Engineer: The target is a response regulator receiver protein from Cyanophyceae.

Target sequence: MNKVLVVDDSLTDRKVVSAYLEQAGLTVLDASSAEEAMDKLTQYQPSLIVLDVVMGGKSGFEMCRTLKAEQSTKPIPIILCSSKSTEADKMWGNVVGADAYLTKPVNRDELINKVKQLINR

Starting nanobody: EVQLVESGGGLVQPGRSLTLSCAASGFIDSSWKMGWYRQAPGKQRELVAAIIGGRTSYADSVKGRFTISRDNAKNSIYLQMNSLRPEDTALYYCARREDYYGRVMEVWGQGTQVTVSS

This is the structural model for those sequences.
Amino acid sequence: MNKVLVVDDSLTDRKVVSAYLEQAGLTVLDASSAEEAMDKLTQYQPSLIVLDVVMGGKSGFEMCRTLKAEQSTKPIPIILCSSKSTEADKMWGNVVGADAYLTKPVNRDELINKVKQLINR
Amino acid sequence: EVQLVESGGGLVQPGRSLTLSCAASGFIDSSWKMGWYRQAPGKQRELVAAIIGGRTSYADSVKGRFTISRDNAKNSIYLQMNSLRPEDTALYYCARREDYYGRVMEVWGQGTQVTVSS
């Protein structure tokens, strides 16, 4: 039940986020692309998704929009992560349905607090 | 290729209202990310309202005063601007955002001027 799906095409960034979550006692599923993440979502129901915005394939914005439009995945909280942190980027994240927006490099305490808030709501 | 044409700008007194329209040259899909940006002289362009499907988002500076809406039958997006203030004076652009292979691509209109002055 406390599985977190981490989607990021950067191995380094993905491992950092995964380590933070594991140190907080969460089980992590990894994906290196939106496509791999979508495949895993056909088999697993994570409690939350941490989703990189800028990826080489389908963007995190587009993946978030898709998941929030589908009844089976709509309830899953989504945290977007990006090095892009303008107010416009945050507004676009909000309009596609993201539950939170975090700026890279990801702060451990900020990430864990937000994850716990969204899983326990 | 979709072209966007804004209209409805003008000179208005503070506290008044204005409705901006954005007509698209082709069909608008409800899944498209559409928004209104504004740019005052010497300032950076800022997103003030965004819409996709039934979801909307607003900049803090315009929340409660501006409303974005879409009419797919007319291939049009609107911005209702109420309680206008002098700081809302800007060139207003309608835009479509598309995210593609890690890039952001935006289609812009020419803009319509809104001037709020007593």

Analyst: All structures and effects on binding here are computed predictions, and none has been measured.

Engineer: Numbering sequentially along each chain, what do the binder mutations K33I in CDR1 and D99H and V104S in CDR3 do?

Analyst: Together they are predicted to impair binding severely. Binder Lys33 forms a salt bridge with target Glu62 and rests against target Trp92. Isoleucine keeps the tryptophan contact and reaches target Val96, but cannot pair with a charge. The two CDR3 positions only graze the target beforehand, and touch it even less afterward. The lost salt bridge may contribute, but no single mutation can be blamed. The starting design remains the parent.

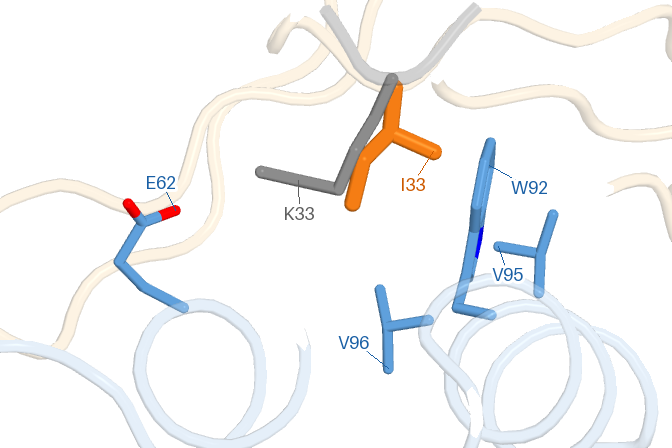
K33I is shown with the old side chain in gray, the new one in orange, and target Glu62, Trp92, Val95 and Val96 in blue. The close-ups each come from a single predicted structure, whose polar contacts are dashed; the text follows the consensus of the predictions, so the two can differ.

Engineer: What about Y100R in CDR3?

Analyst: Predicted binding is essentially unchanged, so the parent stays. Neither tyrosine nor arginine makes a lasting contact here, which probably explains why such different side chains are tolerated.

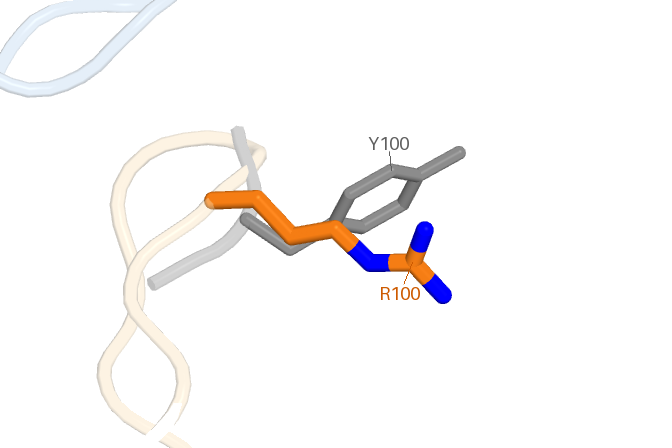
Y100R is shown with no target residue near enough to draw.

Engineer: How do T56A and A59D in CDR2 fare with D99T?

Analyst: They are predicted to impair binding greatly, and the variant has no reliable modeled placement. In the parent, binder Ala59 lies against target Met91, while binder Thr56 and Asp99 are peripheral. A charged aspartate beside the nonpolar methionine could be costly, though that mutation is not isolated.

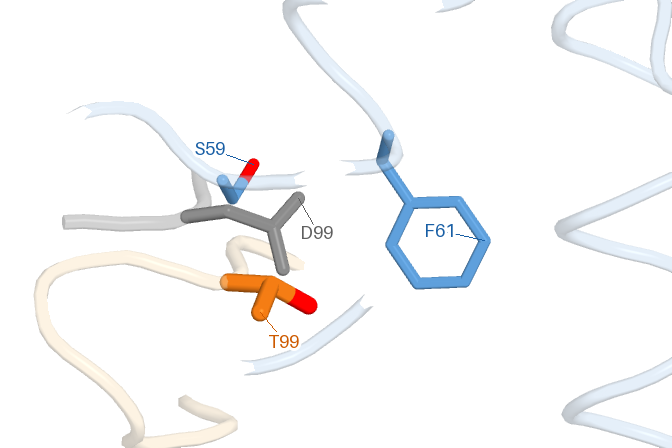
D99T is shown with target Ser59 and Phe61.

Engineer: And I51V and S57R in CDR2, with Y101W in CDR3?

Analyst: This set is also predicted to impair binding heavily, leaving the bound arrangement uncertain. Binder Ser57 sits among target Met91, Asn94 and Val95, hydrogen bonding to Asn94 and the Met91 backbone. Arginine may be too long for that spot on the helix. However, binder Tyr101 touches target Gly57 and binder Ile51 brushes target Val95, so their replacements could matter too.

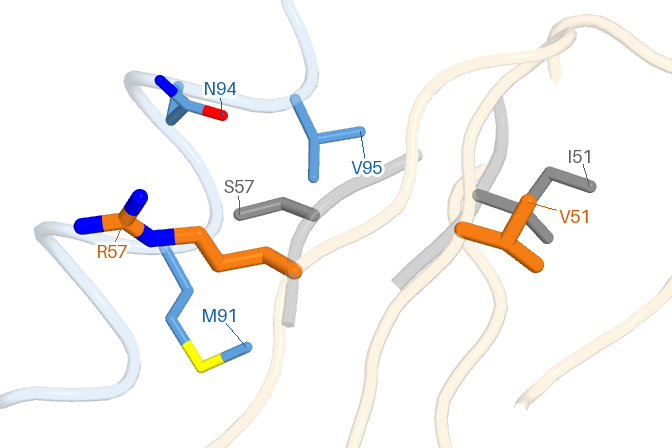
S57R and I51V are shown with target Met91, Asn94 and Val95.

Engineer: What does Y101G do alone?

Analyst: It is predicted to improve binding, and this variant becomes the parent. The tyrosine leaned on Gly57 in a target loop, whereas glycine makes a backbone-to-backbone hydrogen bond with it. Removing the ring plausibly lets the two main chains approach. Elsewhere, binder Ser31 gains contact with target Arg65, and binder Ile52 with target Val96.

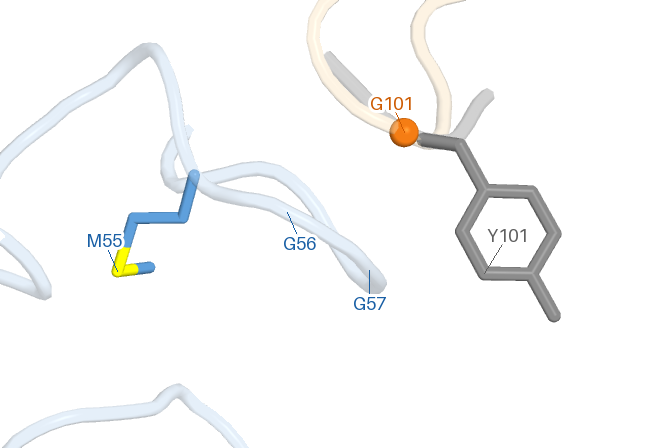
Y101G is shown with target Met55, Gly56 and Gly57.

Engineer: What happens with K33L on that parent?

Analyst: Binding is predicted to stay about level, so the mutation is not kept. In this parent, binder Lys33 touches target Trp92 without its earlier salt bridge. Leucine retains that contact and adds target Phe61. A nonpolar side chain seems acceptable beside these rings, without a clear advantage by itself.

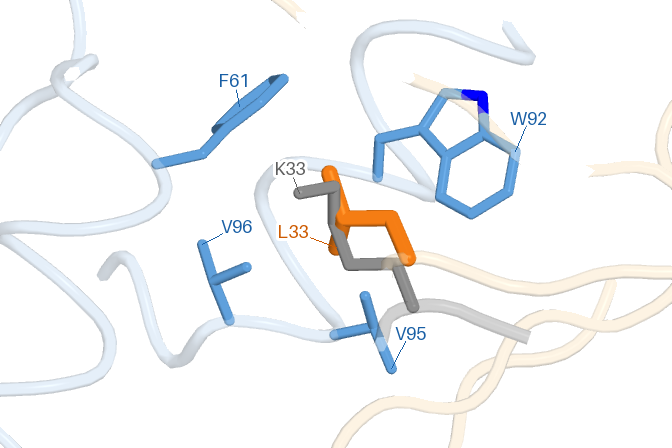
K33L is shown with target Phe61, Trp92, Val95 and Val96.

Engineer: How about Y58D in CDR2, with R97Y and D99Y in CDR3?

Analyst: The combination is predicted to impair binding sharply, and no dependable complex emerges. The parent's Arg97 forms a salt bridge with target Asp89 and lies against target Trp92, while its Asp99 contacts target Phe61 and its Tyr58 skims target Met91. Tyrosine cannot replace arginine's charge, and two new rings might crowd CDR3, but both explanations are inferences.

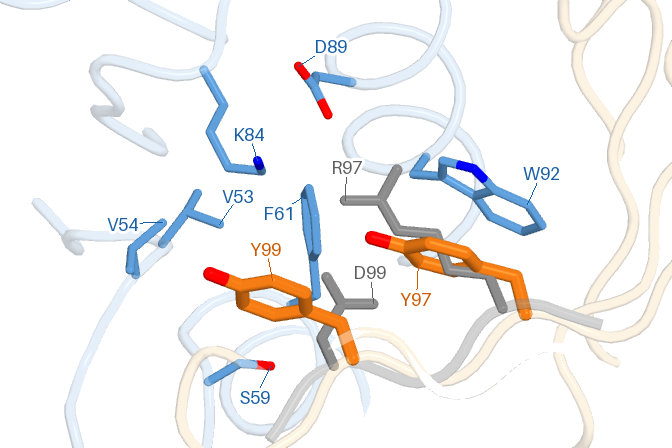
D99Y and R97Y are shown with target residues including Phe61, Lys84, Asp89 and Trp92.

Engineer: What comes of S31F in CDR1, together with Y58R and R97S?

Analyst: These are predicted to impair binding by a wide margin. Binder Phe31 keeps the contact with target Arg65, adds a backbone hydrogen bond to it and reaches target Ala69, while binder position 58 stays marginal. But binder Ser97 loses the salt bridge to target Asp89 and scarcely reaches target Trp92, which also loses its hydrogen bond from binder Tyr37. Disruption around the tryptophan may outweigh the new contacts.

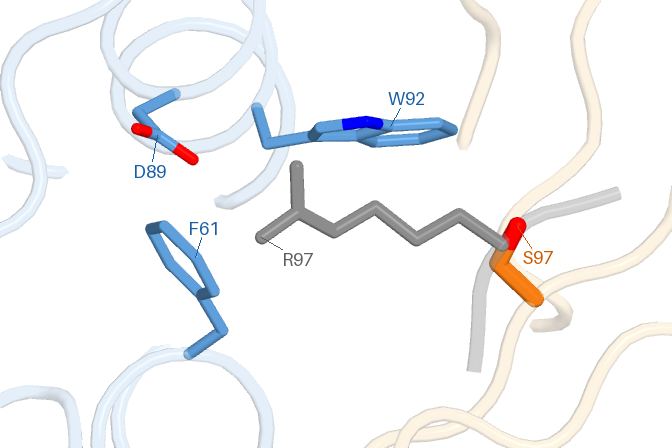
R97S is shown with target Phe61, Asp89 and Trp92.

Engineer: And M34L in CDR1?

Analyst: No appreciable change in binding is predicted, and the parent is retained. Both side chains make only glancing contact with target Trp92, so this conservative swap probably has little to alter at the interface.

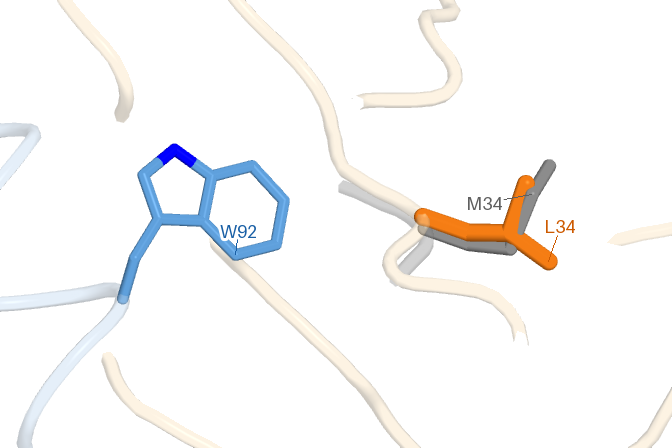
M34L is shown with target Trp92.

Engineer: What about I52W in CDR2, with D99N and G101Q?

Analyst: That variant is predicted to impair binding drastically and cannot be placed with confidence. Binder Ile52 fits against target Arg65, Val95 and Val96, where tryptophan may be too bulky. The other mutations could disturb the packing on target Phe61 and the backbone bond to target Gly57, so the cause is unresolved.

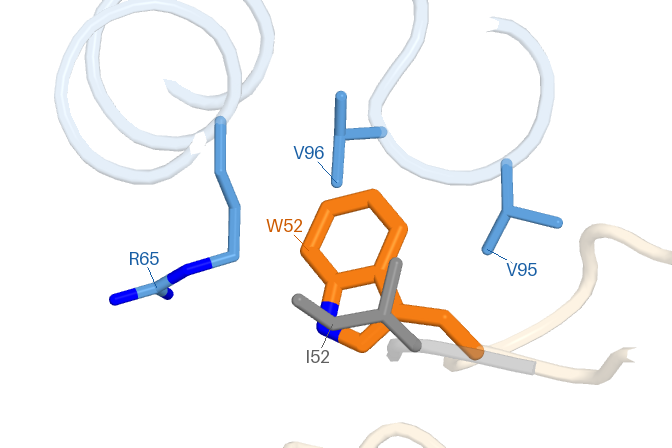
I52W is shown with target Arg65, Val95 and Val96.

Engineer: What does I52P do by itself?

Analyst: This single mutation is predicted to impair binding severely, with no trustworthy bound structure. Proline restricts the backbone and lacks an amide hydrogen, so it may distort CDR2 as well as give up isoleucine's fit against target Arg65, Val95 and Val96.

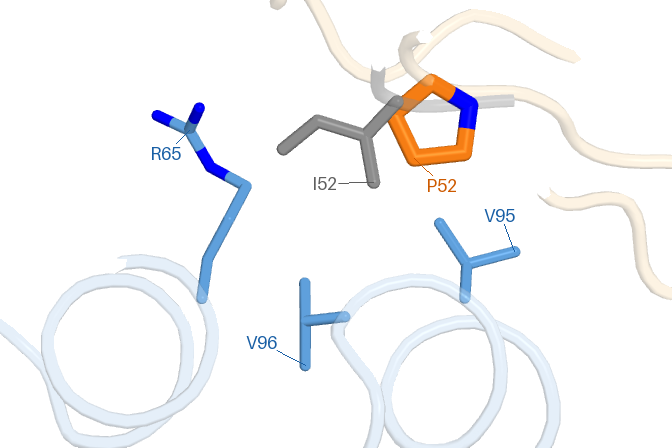
I52P is shown with target Arg65, Val95 and Val96.

Engineer: How do A50W and S57T in CDR2 fare with R97A?

Analyst: They are predicted to impair binding greatly, and the new contacts cannot be read reliably. The parent's small Ala50 sits against target Trp92 and Val95, probably leaving little room for tryptophan. Alanine at binder position 97 cannot pair with target Asp89, and threonine at 57 might disturb the hydrogen bond to target Asn94. Any of these could contribute.

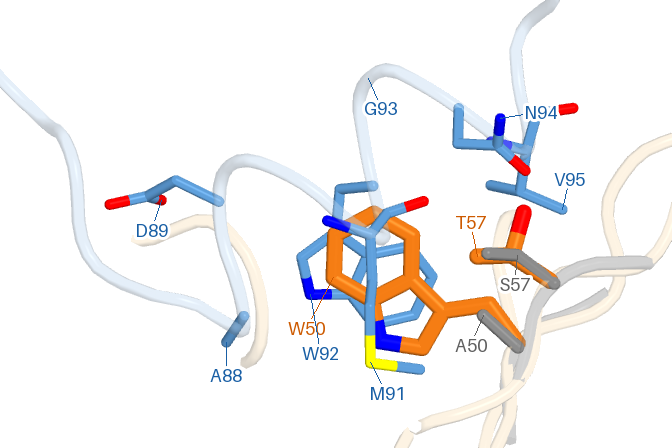
S57T and A50W are shown with the variant laid onto the parent's pose, near target residues including Met91, Trp92, Asn94 and Val95.

Engineer: And G101A?

Analyst: Predicted binding holds steady, and the parent keeps glycine. Alanine makes the same backbone hydrogen bond with target Gly57. That suggests a small residue is enough here, with no need for glycine's special flexibility.

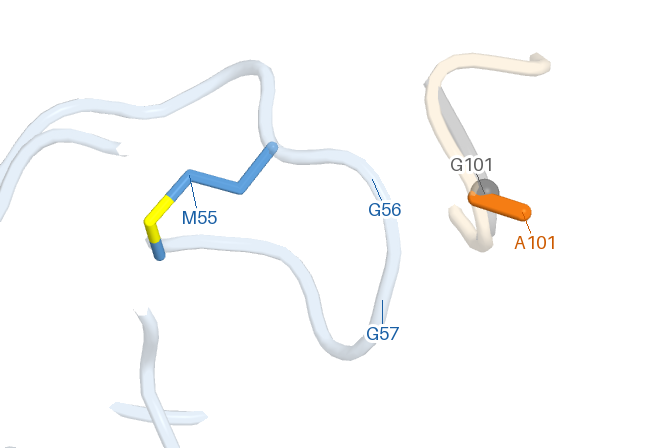
G101A is shown with target Met55, Gly56 and Gly57.

Engineer: What about G35F in CDR1, with S57Y and G101R?

Analyst: The trio is predicted to impair binding heavily, with no convincing placement on the target. Binder Gly35 just reaches target Trp92, binder Ser57 bonds to target Asn94, and binder Gly101 bonds to target Gly57. Each small residue becomes a large one, so crowding is plausible, though it cannot be assigned to one site.

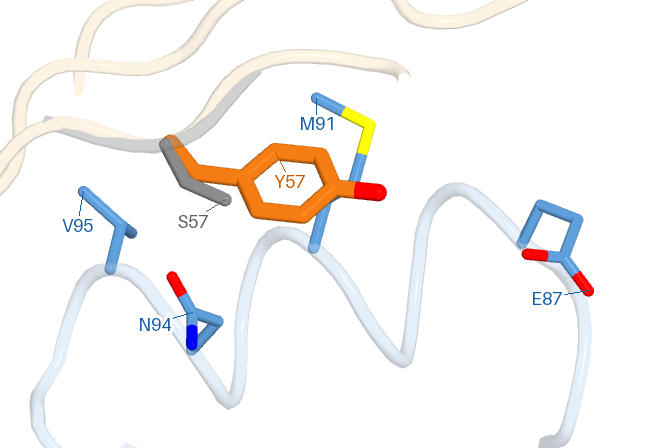
S57Y is shown with the variant laid onto the parent's pose, near target Glu87, Met91, Asn94 and Val95.

Engineer: What happens with A50I alone?

Analyst: It is predicted to impair binding strongly. Isoleucine keeps alanine's contacts with target Trp92 and Val95 and adds Met91, and nearby CDR2 residues gain contacts too. Yet binder Tyr37 loses its hydrogen bond to target Trp92, while binder Ser31 and Ile52 lose their packing against target Arg65 and Val96, respectively. The extra bulk appears to shift the interface, so added contacts need not mean a better fit.

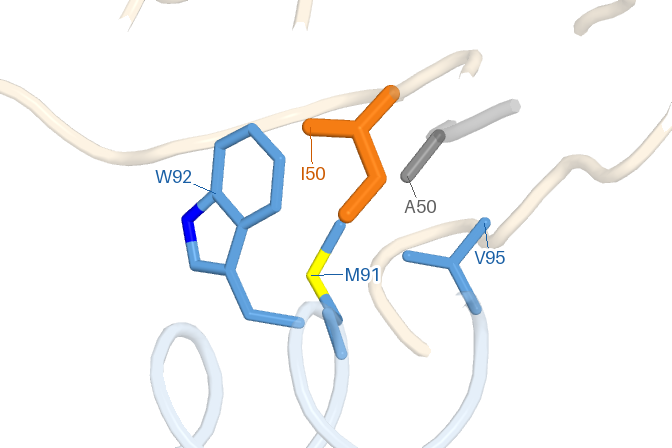
A50I is shown with target Met91, Trp92 and Val95.

Engineer: How do K33L and I52H fare with E106Y in CDR3?

Analyst: They are predicted to improve binding greatly, and all three are carried forward. Where binder Lys33 touched only target Trp92, leucine also meets target Phe61 and Arg65. Binder His52 gives up isoleucine's contacts with target Arg65 and Val96, but stays against Val95 and hydrogen bonds to its backbone. Binder Tyr106 brushes target Trp92, where glutamate had no stable contact.

Elsewhere, binder Ser31 trades packing on target Arg65 for a backbone hydrogen bond. Binder Asp60 gains a backbone bond to target Glu87, although their negative charges come close, and binder Ser57 loses its bond to target Asn94 and its contact with Val95. Since K33L alone is neutral, the gain presumably needs at least one of the other mutations, but their shares are unknown.

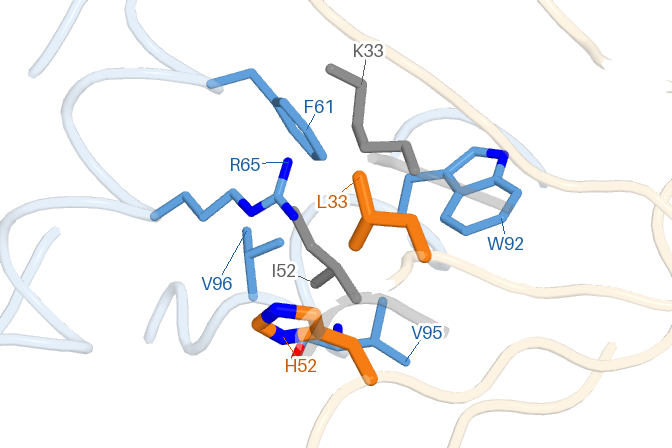
I52H and K33L are shown with target Phe61, Arg65, Trp92, Val95 and Val96.

Engineer: Which design is best overall?

Analyst: The one carrying K33L, I52H, Y101G and E106Y. It is predicted to bind far better than the starting nanobody, and its interface is modeled with confidence.

Final sequence: EVQLVESGGGLVQPGRSLTLSCAASGFIDSSWLMGWYRQAPGKQRELVAAIHGGRTSYADSVKGRFTISRDNAKNSIYLQMNSLRPEDTALYYCARREDYGGRVMYVWGQGTQVTVSS

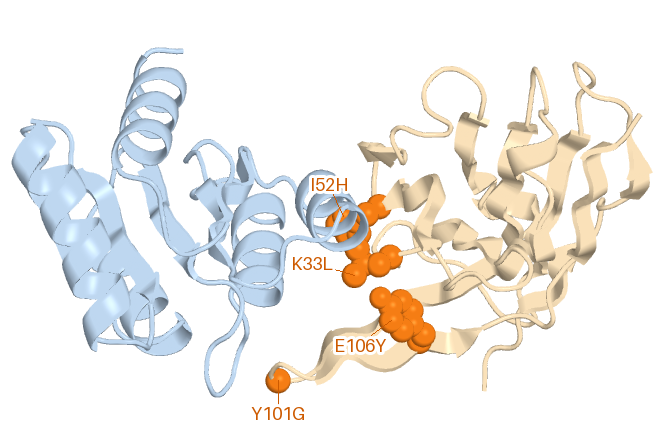
The whole final complex is shown with the target in pale blue, the binder in pale orange, and side chains that differ from the start as orange spheres.

Engineer: So what does this target want from a binder?

Analyst: The predictions favor a close fit over the target's nonpolar helical patch of Phe61, Met91, Trp92 and Val95. Trp92 is central, surrounded by binder Leu33, Ala50 and Arg97 and framework residues Tyr37 and Leu47, with Tyr37 supplying a hydrogen bond.

On the binder, they favor a small side chain at 50, and leucine at 33 with histidine at 52 in the company of Tyr106. Glycine or alanine suits 101, apparently letting the CDR3 backbone approach the target. In the final design, that backbone bonds to target Glu62 and, through binder Gly102, to target Gly57. Keeping binder Ser57, Ala59 and Arg97 looks prudent, although they are changed only alongside other mutations.

The clearest things to avoid are extra bulk at binder position 50 and proline at 52, since A50I and I52P each sharply impair predicted binding alone. More tentatively, the predictions argue against large residues at 57 and against disturbing the hydrogen bond from binder Tyr37 to target Trp92.